# Nanobody substitutions against a Rubritalea PsbP C-terminal domain-containing protein

Target, a PsbP C-terminal domain-containing protein from Rubritalea (possibly a single domain of it): MLSNFVILCSLFTSLSGLAFAEQTYQANGFTFQHRDSEKVTVTGDKIKTLRIENADNSLFMVQNYGSSITPEQLLKKMSQSLLKQFEENAIELTHKTASRTLLGESRAGRYILFSRNNIPSESLLFTFKKDGDTICVITQMALQHSKEAERMFATIQKSLSISNK

Starting nanobody (VHH): QVQLQESGGGLVQAGGSLRVSCAASGRTSSIDVVAWFRQAPGKEREFLAAMDIYGFTLYGDSVRGRFTISRDYAKNSVDLQLDGLRPEDTAVYYCAAGRKDYSSKRPSRYDYWGQGTQVTVSS

In silico complex, binder last:
């Protein structure tokens, strides 16, 4: 009698092959392409939040704050909170303005370089209006993983669309 | 004014997983950050993870990559997913909340604490 163990090993190998394929996520007002290995989470009722994370803890995050706060107000509040977090936890940082193409337009934002436990890392924060809503896009990565993270971010950025539906 | 209640602890074998949840009641609009700590007998309380209202996360070094903090708006809870559990993860797990809008590794920065939930990892 052949062992079921051999059959299970074959199925596992086939599933491992599928983990490298890009796929389209389309739900909850977000559409984008990502790899099977990247974890997608959508949460929130009032502040709808999309998080896309890989095994290296690189993060692409999109939030919809609605119409009650402006992009400028949100960027200020978020930047101040993040800088206070770094100060509270003795994390040194450098910050500057930045720009990036998001949803087909050049967007201004903040670029933050920091080091946590001697691991150089960056965060980028962008806020802008889309169809009357204030949208925030955040990326975060350790610089040692920048090649994989930037490939992930580029795929998402090129394919991202947001519906207010 | 705020009460925190942990749930989801229990006994699990090494290599297993648990999800602990922190539910808040009372004047929850005054809470901007939620954190998880743990304390084993005879040890100091150890920072595990925190999340603020903007979704920024902060992790303790000993648990990075194994534990994941998340917010569940349907349950109105902040959860900690515990993966790859080891016997040395055995401890009481505490939820804490603060009125500042940024995360801290220091227990003294949190105004509200739950009673804790026991996690026991057998070999």
């Amino acid at each position: 009698m052949l062992s079921n163990f051999v059959i299970l090993c074959s199925l596992f190998t086939s599933l491992s092959g599928l983990a490298f394929a890009e796929q389209t996520y389309q739900a909850n007002g977000f559409t984008f392409q990502h790899r099977d290995s990247e974890k997608v989470t959508v949460t929130g009722d009032k502040i709808k939040t999309l998080r896309i994370e890989n095994a290296d803890n690189s993060l692409f995050m999109v939030q919809n704050y609605g119409s009650s706060i402006t992009p400028e107000q949100l960027l200020k509040k978020m930047s101040q909170s993040l800088l206070k977090q770094f100060e509270e936890n003795a994390i040194e940082l450098t910050h500057k303005t930045a720009s990036r193409t998001l949803l087909g337009e050049s967007r201004a934002g903040r670029y933050i370089l920091f080091s946590r436990n001697n691991i150089p890392s960056e965060s980028l924060l962008f806020t802008f209006k889309k169809d009357g809503d204030t949208i925030c896009v955040i990326t975060q990565m350790a610089l040692q993983h920048s090649k994989e993270a930037e490939r992930m971010f580029a795929t998402i950025q090129k394919s991202l669309s947001i519906s207010n539906k | 004014q705020v009460q925190l209640q942990e749930s989801g602890g229990g006994l699990v074998q090494a290599g297993g997983s648990l999800r602990v949840s922190c539910a808040a009641s009372g004047r929850t609009s005054s809470i901007d950050v939620v954190a998880w700590f743990r304390q084993a007998p005879g040890k100091e309380r150890e920072f595990l993870a925190a999340m603020d209202i903007y979704g920024f996360t902060l992790y303790g070094d000993s648990v990075r990559g194994r534990f994941t903090i998340s917010r569940d708006y349907a349950k109105n809870s902040v959860d900690l997913q515990l993966d790859g559990l080891r016997p040395e993860d055995t401890a009481v797990y505490y939820c804490a909340a603060g009125r500042k809008d940024y995360s801290s590794k220091r227990p003294s920065r949190y105004d509200y604490w739950g009673q804790g939930t026991q996690v026991t990892v057998s070999s």

All structures and effects on binding described here were computed, and none was measured in an experiment. Residues are numbered sequentially along each chain, not by an antibody scheme.

## The site

In the starting model, the nanobody lay against a helical stretch of the target and the strands and loops beside it. In CDR2, Tyr54 rested against target Lys77, Met78 and Ser81, and Phe56 met a hydrophobic patch formed by target Met78, Leu82 and Ile138. The backbone of this loop hydrogen-bonded to target Arg51 and Gln63.

CDR3 covered a more polar surface made of target Ser81, Lys84, Gln85, Glu88 and Asn89. Binder Tyr102 lay across it, while binder Arg106 and Arg109 formed salt bridges with Glu88. From the framework, Tyr73 touched target Thr43 and Gly44, and Asp61 hydrogen-bonded to target Asn117.

## Candidate 1: D52N

The CDR2 substitution D52N was predicted to bind more tightly than the starting design. Binder Asp52 had only grazed target Ser81 and Gln85, whereas Asn52 formed a hydrogen bond with Ser81.

Asparagine has nearly the shape of aspartate, but it is neutral and can donate hydrogen bonds as well as accept them. The gain may have come from the new bond, or from the lower cost of shielding an uncharged group from water. D52N was carried forward.

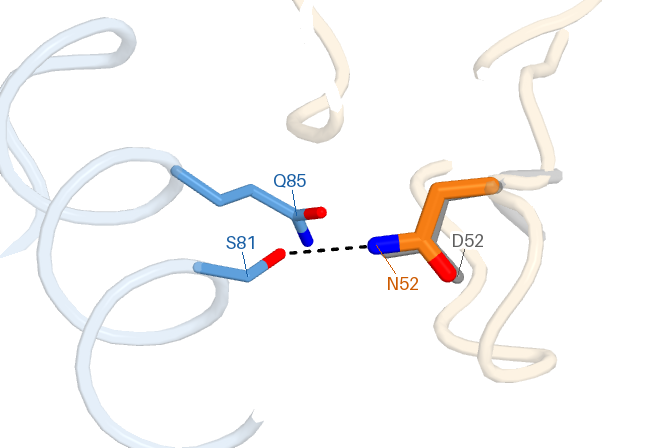
D52N beside target Ser81 and Gln85, with the old side chain in gray, the new one in orange and target residues in blue. In every panel, a dashed line is a polar contact in that particular model; the text goes by what most predictions agree on, which may be fewer bonds.

## Candidate 2: Y102S+R109Q

With Y102S+R109Q in CDR3, the nanobody was predicted to bind much more weakly than the best design so far. Binder Tyr102 had spanned target Lys84, Gln85 and Glu88, but the small serine reached only Lys84. Binder Gln109 made no lasting contact where arginine had paired with Glu88.

Binder Ser104 and Arg106 also lost their interactions with target Glu88, which suggested a wider loosening of the loop. Neither substitution could be blamed alone, and both were dropped.

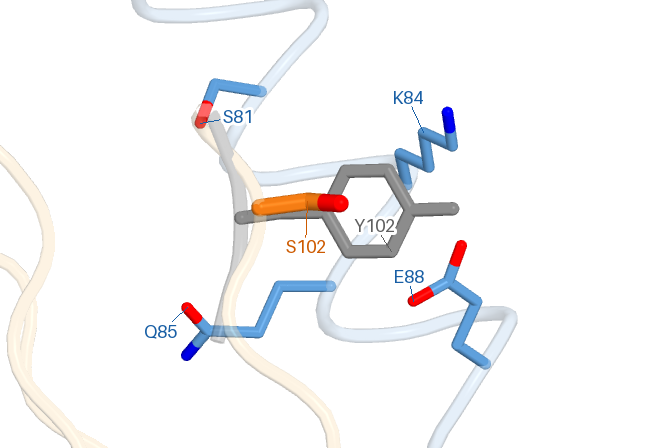
Y102S with target Ser81, Lys84, Gln85 and Glu88.

## Candidate 3: Y54F+R109G

Y54F+R109G, which changed both CDR2 and CDR3, was predicted to bind worse than the best design so far. Binder Phe54 kept the backbone hydrogen bond to target Gln63 and the contacts with Met78 and Ser81, and it also met target Tyr65 and Lys77. Binder Gly109 gave up the salt bridge and packing with target Glu88.

The visible loss lay at position 109, where glycine may also have made the loop more flexible, although a cost from removing the tyrosine hydroxyl could not be excluded. The pair was not kept.

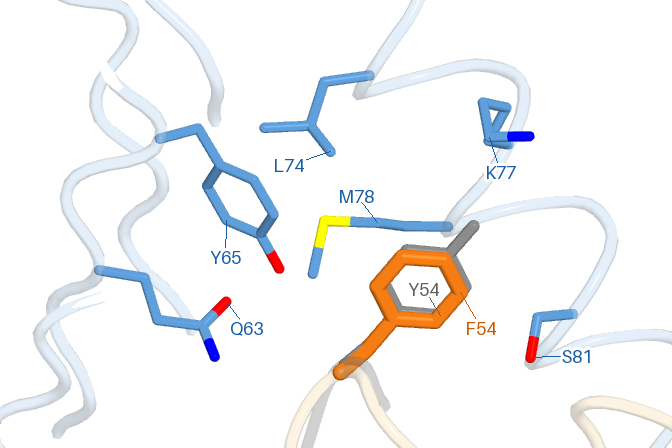
Y54F among target Gln63, Tyr65, Leu74, Lys77, Met78 and Ser81.

## Candidate 4: F56Q

F56Q in CDR2 gave a candidate predicted to bind more weakly than the best design so far. Binder Phe56 had rested against target Met78 and Leu82. Glutamine still touched Leu82, but engaged Met78 through a hydrogen bond to its backbone.

Elsewhere, binder Tyr54 gained contact with target Leu74, binder Tyr73 left target Thr43, and binder Arg64 came near the similarly charged target Arg116. The new hydrogen bond apparently did not repay the loss of an aromatic ring on a hydrophobic surface. Phe56 stayed.

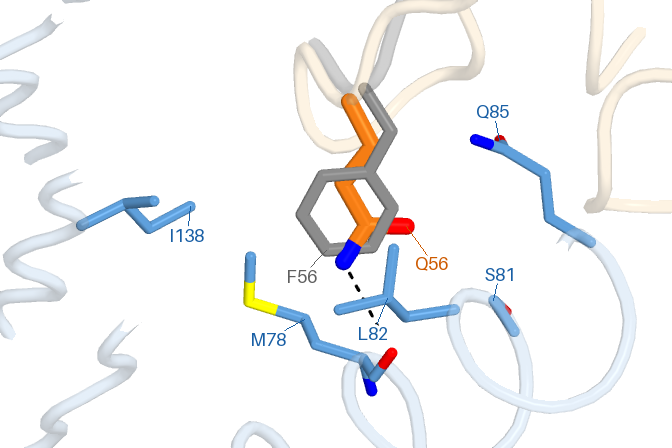
F56Q with target Met78, Ser81, Leu82, Gln85 and Ile138.

## Candidate 5: D101E+S104N

The CDR3 pair D101E+S104N was predicted to bind worse than the best design so far. Binder Glu101 preserved the backbone hydrogen bond to target Ser81. Binder Ser104 had sat against target Glu88 and hydrogen-bonded to it, whereas Asn104 only brushed Glu88 and Asn89.

Binder Arg109 also lost its packing against Glu88, though binder Ser103 gained a backbone hydrogen bond to target Gln85. The larger amide may have fitted poorly in the serine's place, but its effect was not isolated. Both substitutions were discarded.

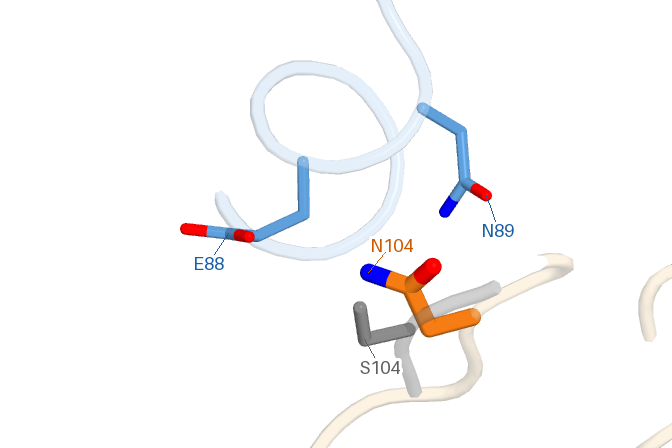
S104N next to target Glu88 and Asn89.

## Candidate 6: D101N+Y102H

Carrying D101N+Y102H in CDR3, this candidate was predicted to bind far worse than the best design so far. The contacts did not explain the drop. Binder Asn101 retained the backbone hydrogen bond to target Ser81, and His102 touched target Lys84, Gln85 and Glu88, as tyrosine had.

The smaller, more polar ring might have covered that surface less well, or the charge at position 101 might have mattered. Keeping the same partners did not ensure the same predicted affinity, and the pair was set aside.

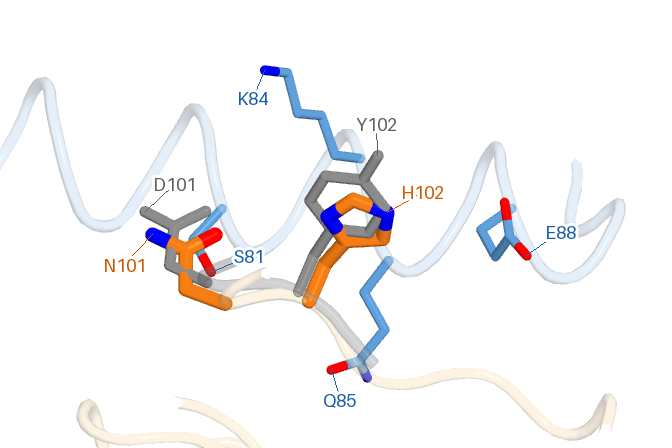
Y102H and D101N with target Ser81, Lys84, Gln85 and Glu88.

## Candidate 7: Y102E

On its own, Y102E in CDR3 was predicted to bind much more weakly than the best design so far. Binder Glu102 still met target Lys84 and Gln85, but it lost Glu88, and the nanobody shifted on the target.

A broad ring can lie over the aliphatic stems of long polar side chains. Glutamate offered less surface for this and was probably repelled by target Glu88. This single substitution showed that position 102 was sensitive in its own right, and Tyr102 was retained.

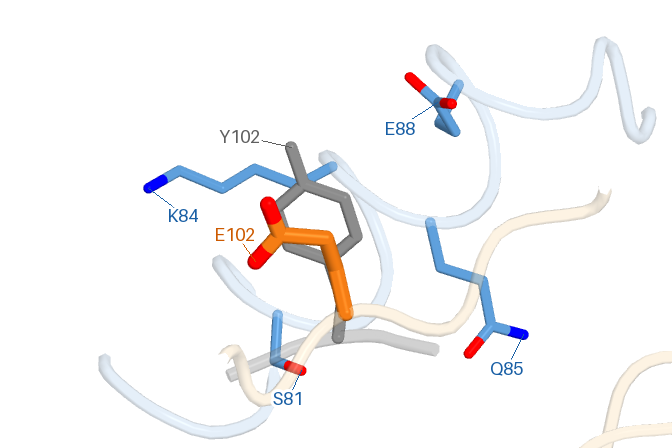
Y102E alongside target Ser81, Lys84, Gln85 and Glu88.

## Candidate 8: S103D

S103D in CDR3 was predicted to bind worse than the best design so far. Binder Asp103 kept the serine's packing against target Gln85 and its backbone hydrogen bond to target Asn89, and it added a hydrogen bond to Gln85.

No lost contact accounted for the result. One possible cost was a negative charge on a loop that already faced target Glu88; another was partial burial of the carboxylate. The substitution was dropped.

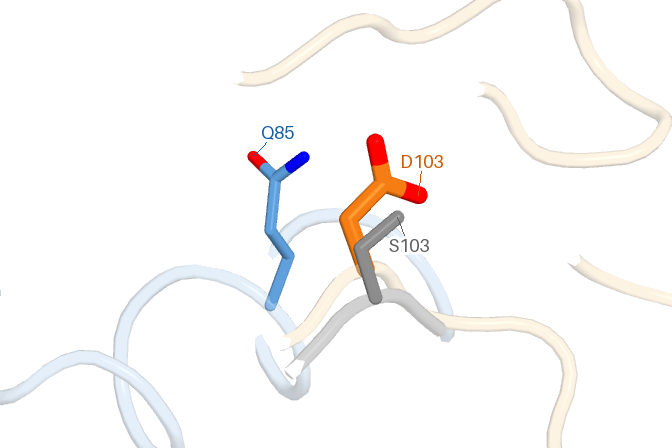
S103D beside target Gln85.

## Candidate 9: R106D

The CDR3 charge reversal R106D was predicted to bind about as well as the best design so far. Binder Arg106 had formed a salt bridge with target Glu88, and Asp106 instead put a negative charge near it. Meanwhile, binder Ser103 gained a backbone hydrogen bond to target Gln85.

The salt bridge may have contributed little, as often happens when water screens the charges, or the new bond may have offset its loss. With no predicted gain, Arg106 was left in place.

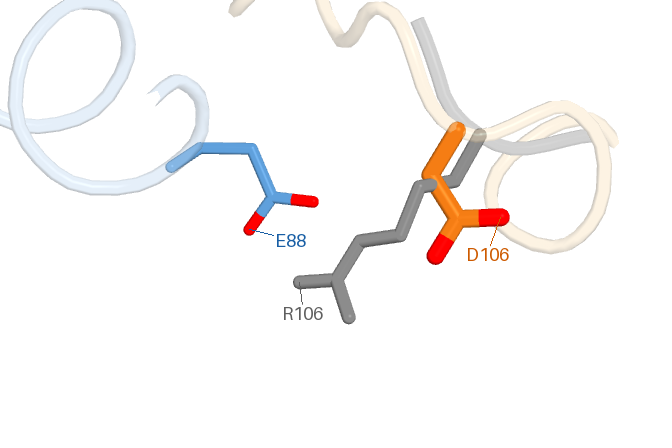
R106D near target Glu88.

## Candidate 10: Y54K+S103G

Combining changes in CDR2 and CDR3, Y54K+S103G was predicted to bind far more weakly than the best design so far. The nanobody could not be placed reliably on the target, so its new contacts were unknown.

Binder Tyr54 had lain against target Met78 and Ser81, and binder Ser103 against target Gln85. Lysine would replace a ring with a positive charge near target Lys77, while glycine could loosen CDR3. Either might have contributed, and neither was kept.

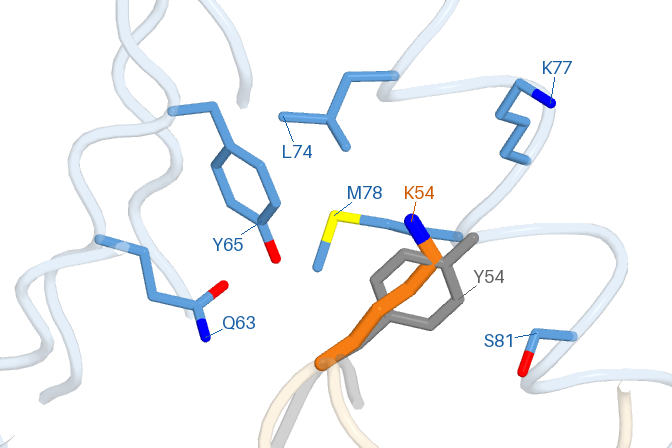
Y54K laid onto the earlier design's pose, with target Gln63, Tyr65, Leu74, Lys77, Met78 and Ser81.

## Candidate 11: S103T

S103T in CDR3 left predicted binding essentially unchanged from the best design so far. Binder Thr103 held the existing contacts with target Gln85 and Asn89 and added a hydrogen bond to Gln85. Elsewhere, binder Phe56 reached target Ser81, binder Thr57 hydrogen-bonded to target Arg51, and binder Arg64 approached the positive charge of target Arg116.

Threonine and aspartate had the same partners, but the neutral residue fared better, consistent with a penalty for negative charge here. The bond to Gln85 did not itself ensure a gain, and S103T was not adopted.

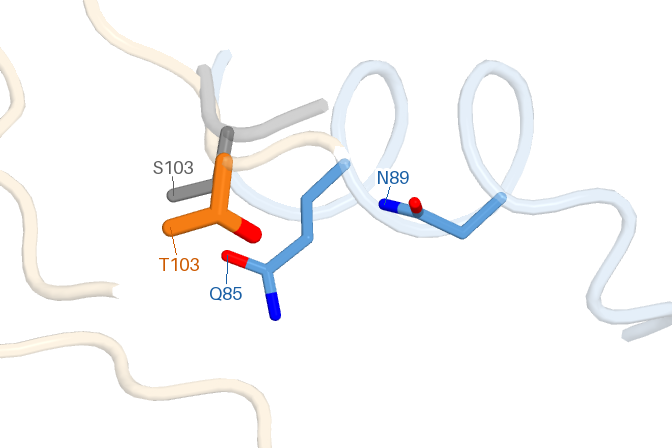
S103T with target Gln85 and Asn89.

## Candidate 12: F56Y

With F56Y in CDR2, the nanobody was predicted to bind worse than the best design so far. Binder Tyr56 maintained contact with target Met78 and Leu82 and also reached Ile138, so the contacts alone gave no reason for the decline.

Tyrosine differs from phenylalanine only by a hydroxyl. That group may have shed water in these hydrophobic surroundings without finding a hydrogen-bond partner, an interpretation that agreed with F56Q. Phenylalanine was retained.

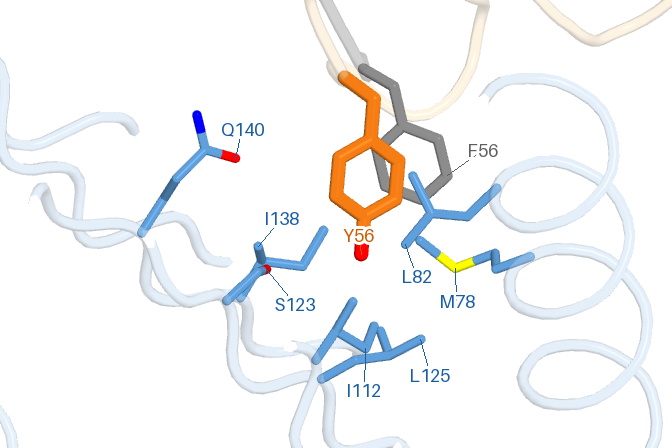
F56Y among target Met78, Leu82, Ile112, Ser123, Leu125, Ile138 and Gln140.

## Candidate 13: F56R

F56R, at the same CDR2 position, was predicted to bind much worse than the best design so far. No dependable arrangement of the complex emerged for comparison with the phenylalanine's contacts at target Met78 and Leu82.

Burying a charged guanidinium group among nonpolar side chains is costly. Together with the glutamine and tyrosine results, this suggested that the patch tolerated polarity poorly and a positive charge still less. The substitution was rejected.

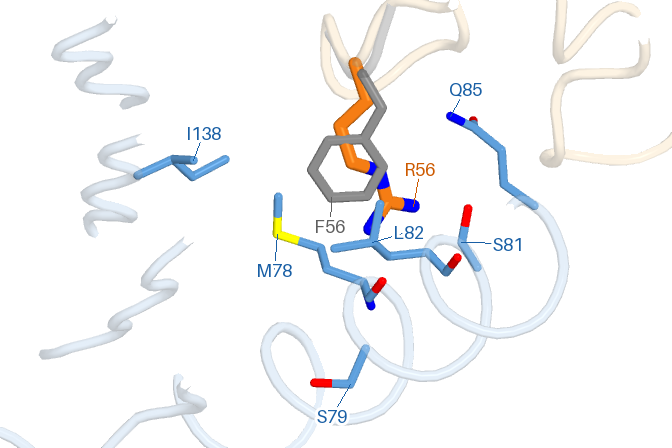
F56R laid onto the earlier design's pose, with target Met78, Ser79, Ser81, Leu82, Gln85 and Ile138.

## Candidate 14: G55Y+S103N

G55Y+S103N, which changed both CDR2 and CDR3, was predicted to bind more tightly than the best design so far. Binder Gly55 had made only glancing contact with target Arg51, whereas Tyr55 formed a backbone hydrogen bond to it. Binder Asn103 kept the serine's contacts with target Gln85 and Asn89 and added a hydrogen bond to Gln85. Binder Tyr54 also gained contact with target Lys77, although binder Arg64 sat close to the like charge of target Arg116.

Tyrosine may have steadied the CDR2 backbone, and asparagine reached Gln85 without adding a charge. Neither was tested alone, so the credit belonged to the pair. Both were carried forward with D52N.

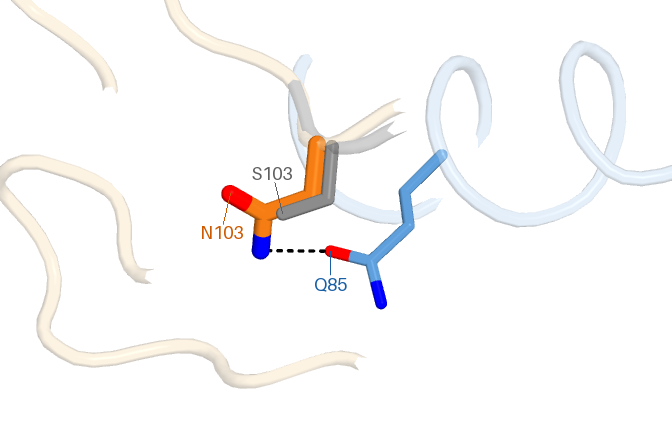
S103N beside target Gln85.

## Candidate 15: K105I

The CDR3 substitution K105I was predicted to bind more weakly than the best design so far, which now included G55Y+S103N. Binder Ile105 preserved the backbone hydrogen bond to target Asn89 and added packing against that residue.

These contacts did not reveal the cause. A branched hydrophobic side chain may have suited the polar surface or the loop's shape poorly, or the lysine's charge may have been useful. Lys105 stayed.

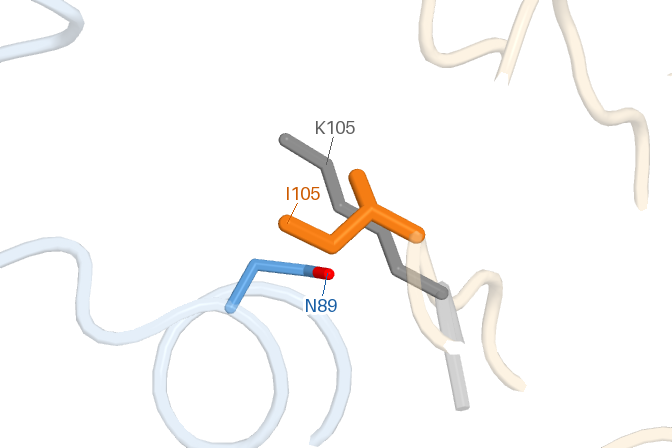
K105I next to target Asn89.

## The overall best design

The best design was candidate 14, carrying D52N+G55Y+S103N. It was predicted to bind much more tightly than the starting nanobody, with moderate confidence in the modelled interface.

Final nanobody: QVQLQESGGGLVQAGGSLRVSCAASGRTSSIDVVAWFRQAPGKEREFLAAMNIYYFTLYGDSVRGRFTISRDYAKNSVDLQLDGLRPEDTAVYYCAAGRKDYNSKRPSRYDYWGQGTQVTVSS

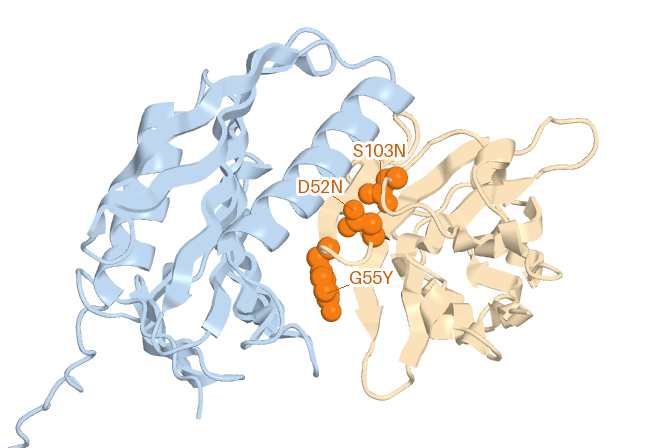
The whole final complex, with the target in pale blue, the binder in pale orange and side chains that differ from the start as orange spheres.

## What this target wants from a binder

In CDR2, the predictions favored a nonpolar aromatic ring at binder position 56, against target Met78, Leu82 and Ile138. Phenylalanine outperformed glutamine, tyrosine and especially arginine. They also favored neutral Asn52 over aspartate beside target Ser81. Binder Tyr54 covered the surface around target Lys77 and Met78, though it was never changed alone. Binder Tyr55, whose backbone bonded to target Arg51, was favored in combination with Asn103.

In CDR3, the predictions favored keeping Tyr102 across target Lys84, Gln85 and Glu88, since every candidate that replaced it fared far worse. Binder position 103 accepted neutral polar side chains facing target Gln85, and lysine was preferred to isoleucine at position 105. Binder Ser104 and Arg109 appeared worth keeping against target Glu88, and Asp101 beside target Ser81, on the weaker evidence of paired substitutions. Binder Arg106 tolerated even a charge reversal.

The changes most clearly disfavored by the predictions were polar or charged groups at binder position 56 and acidic side chains at positions 102 and 103. Extra contacts alone were a poor guide, as several candidates gained one and were still predicted to bind worse.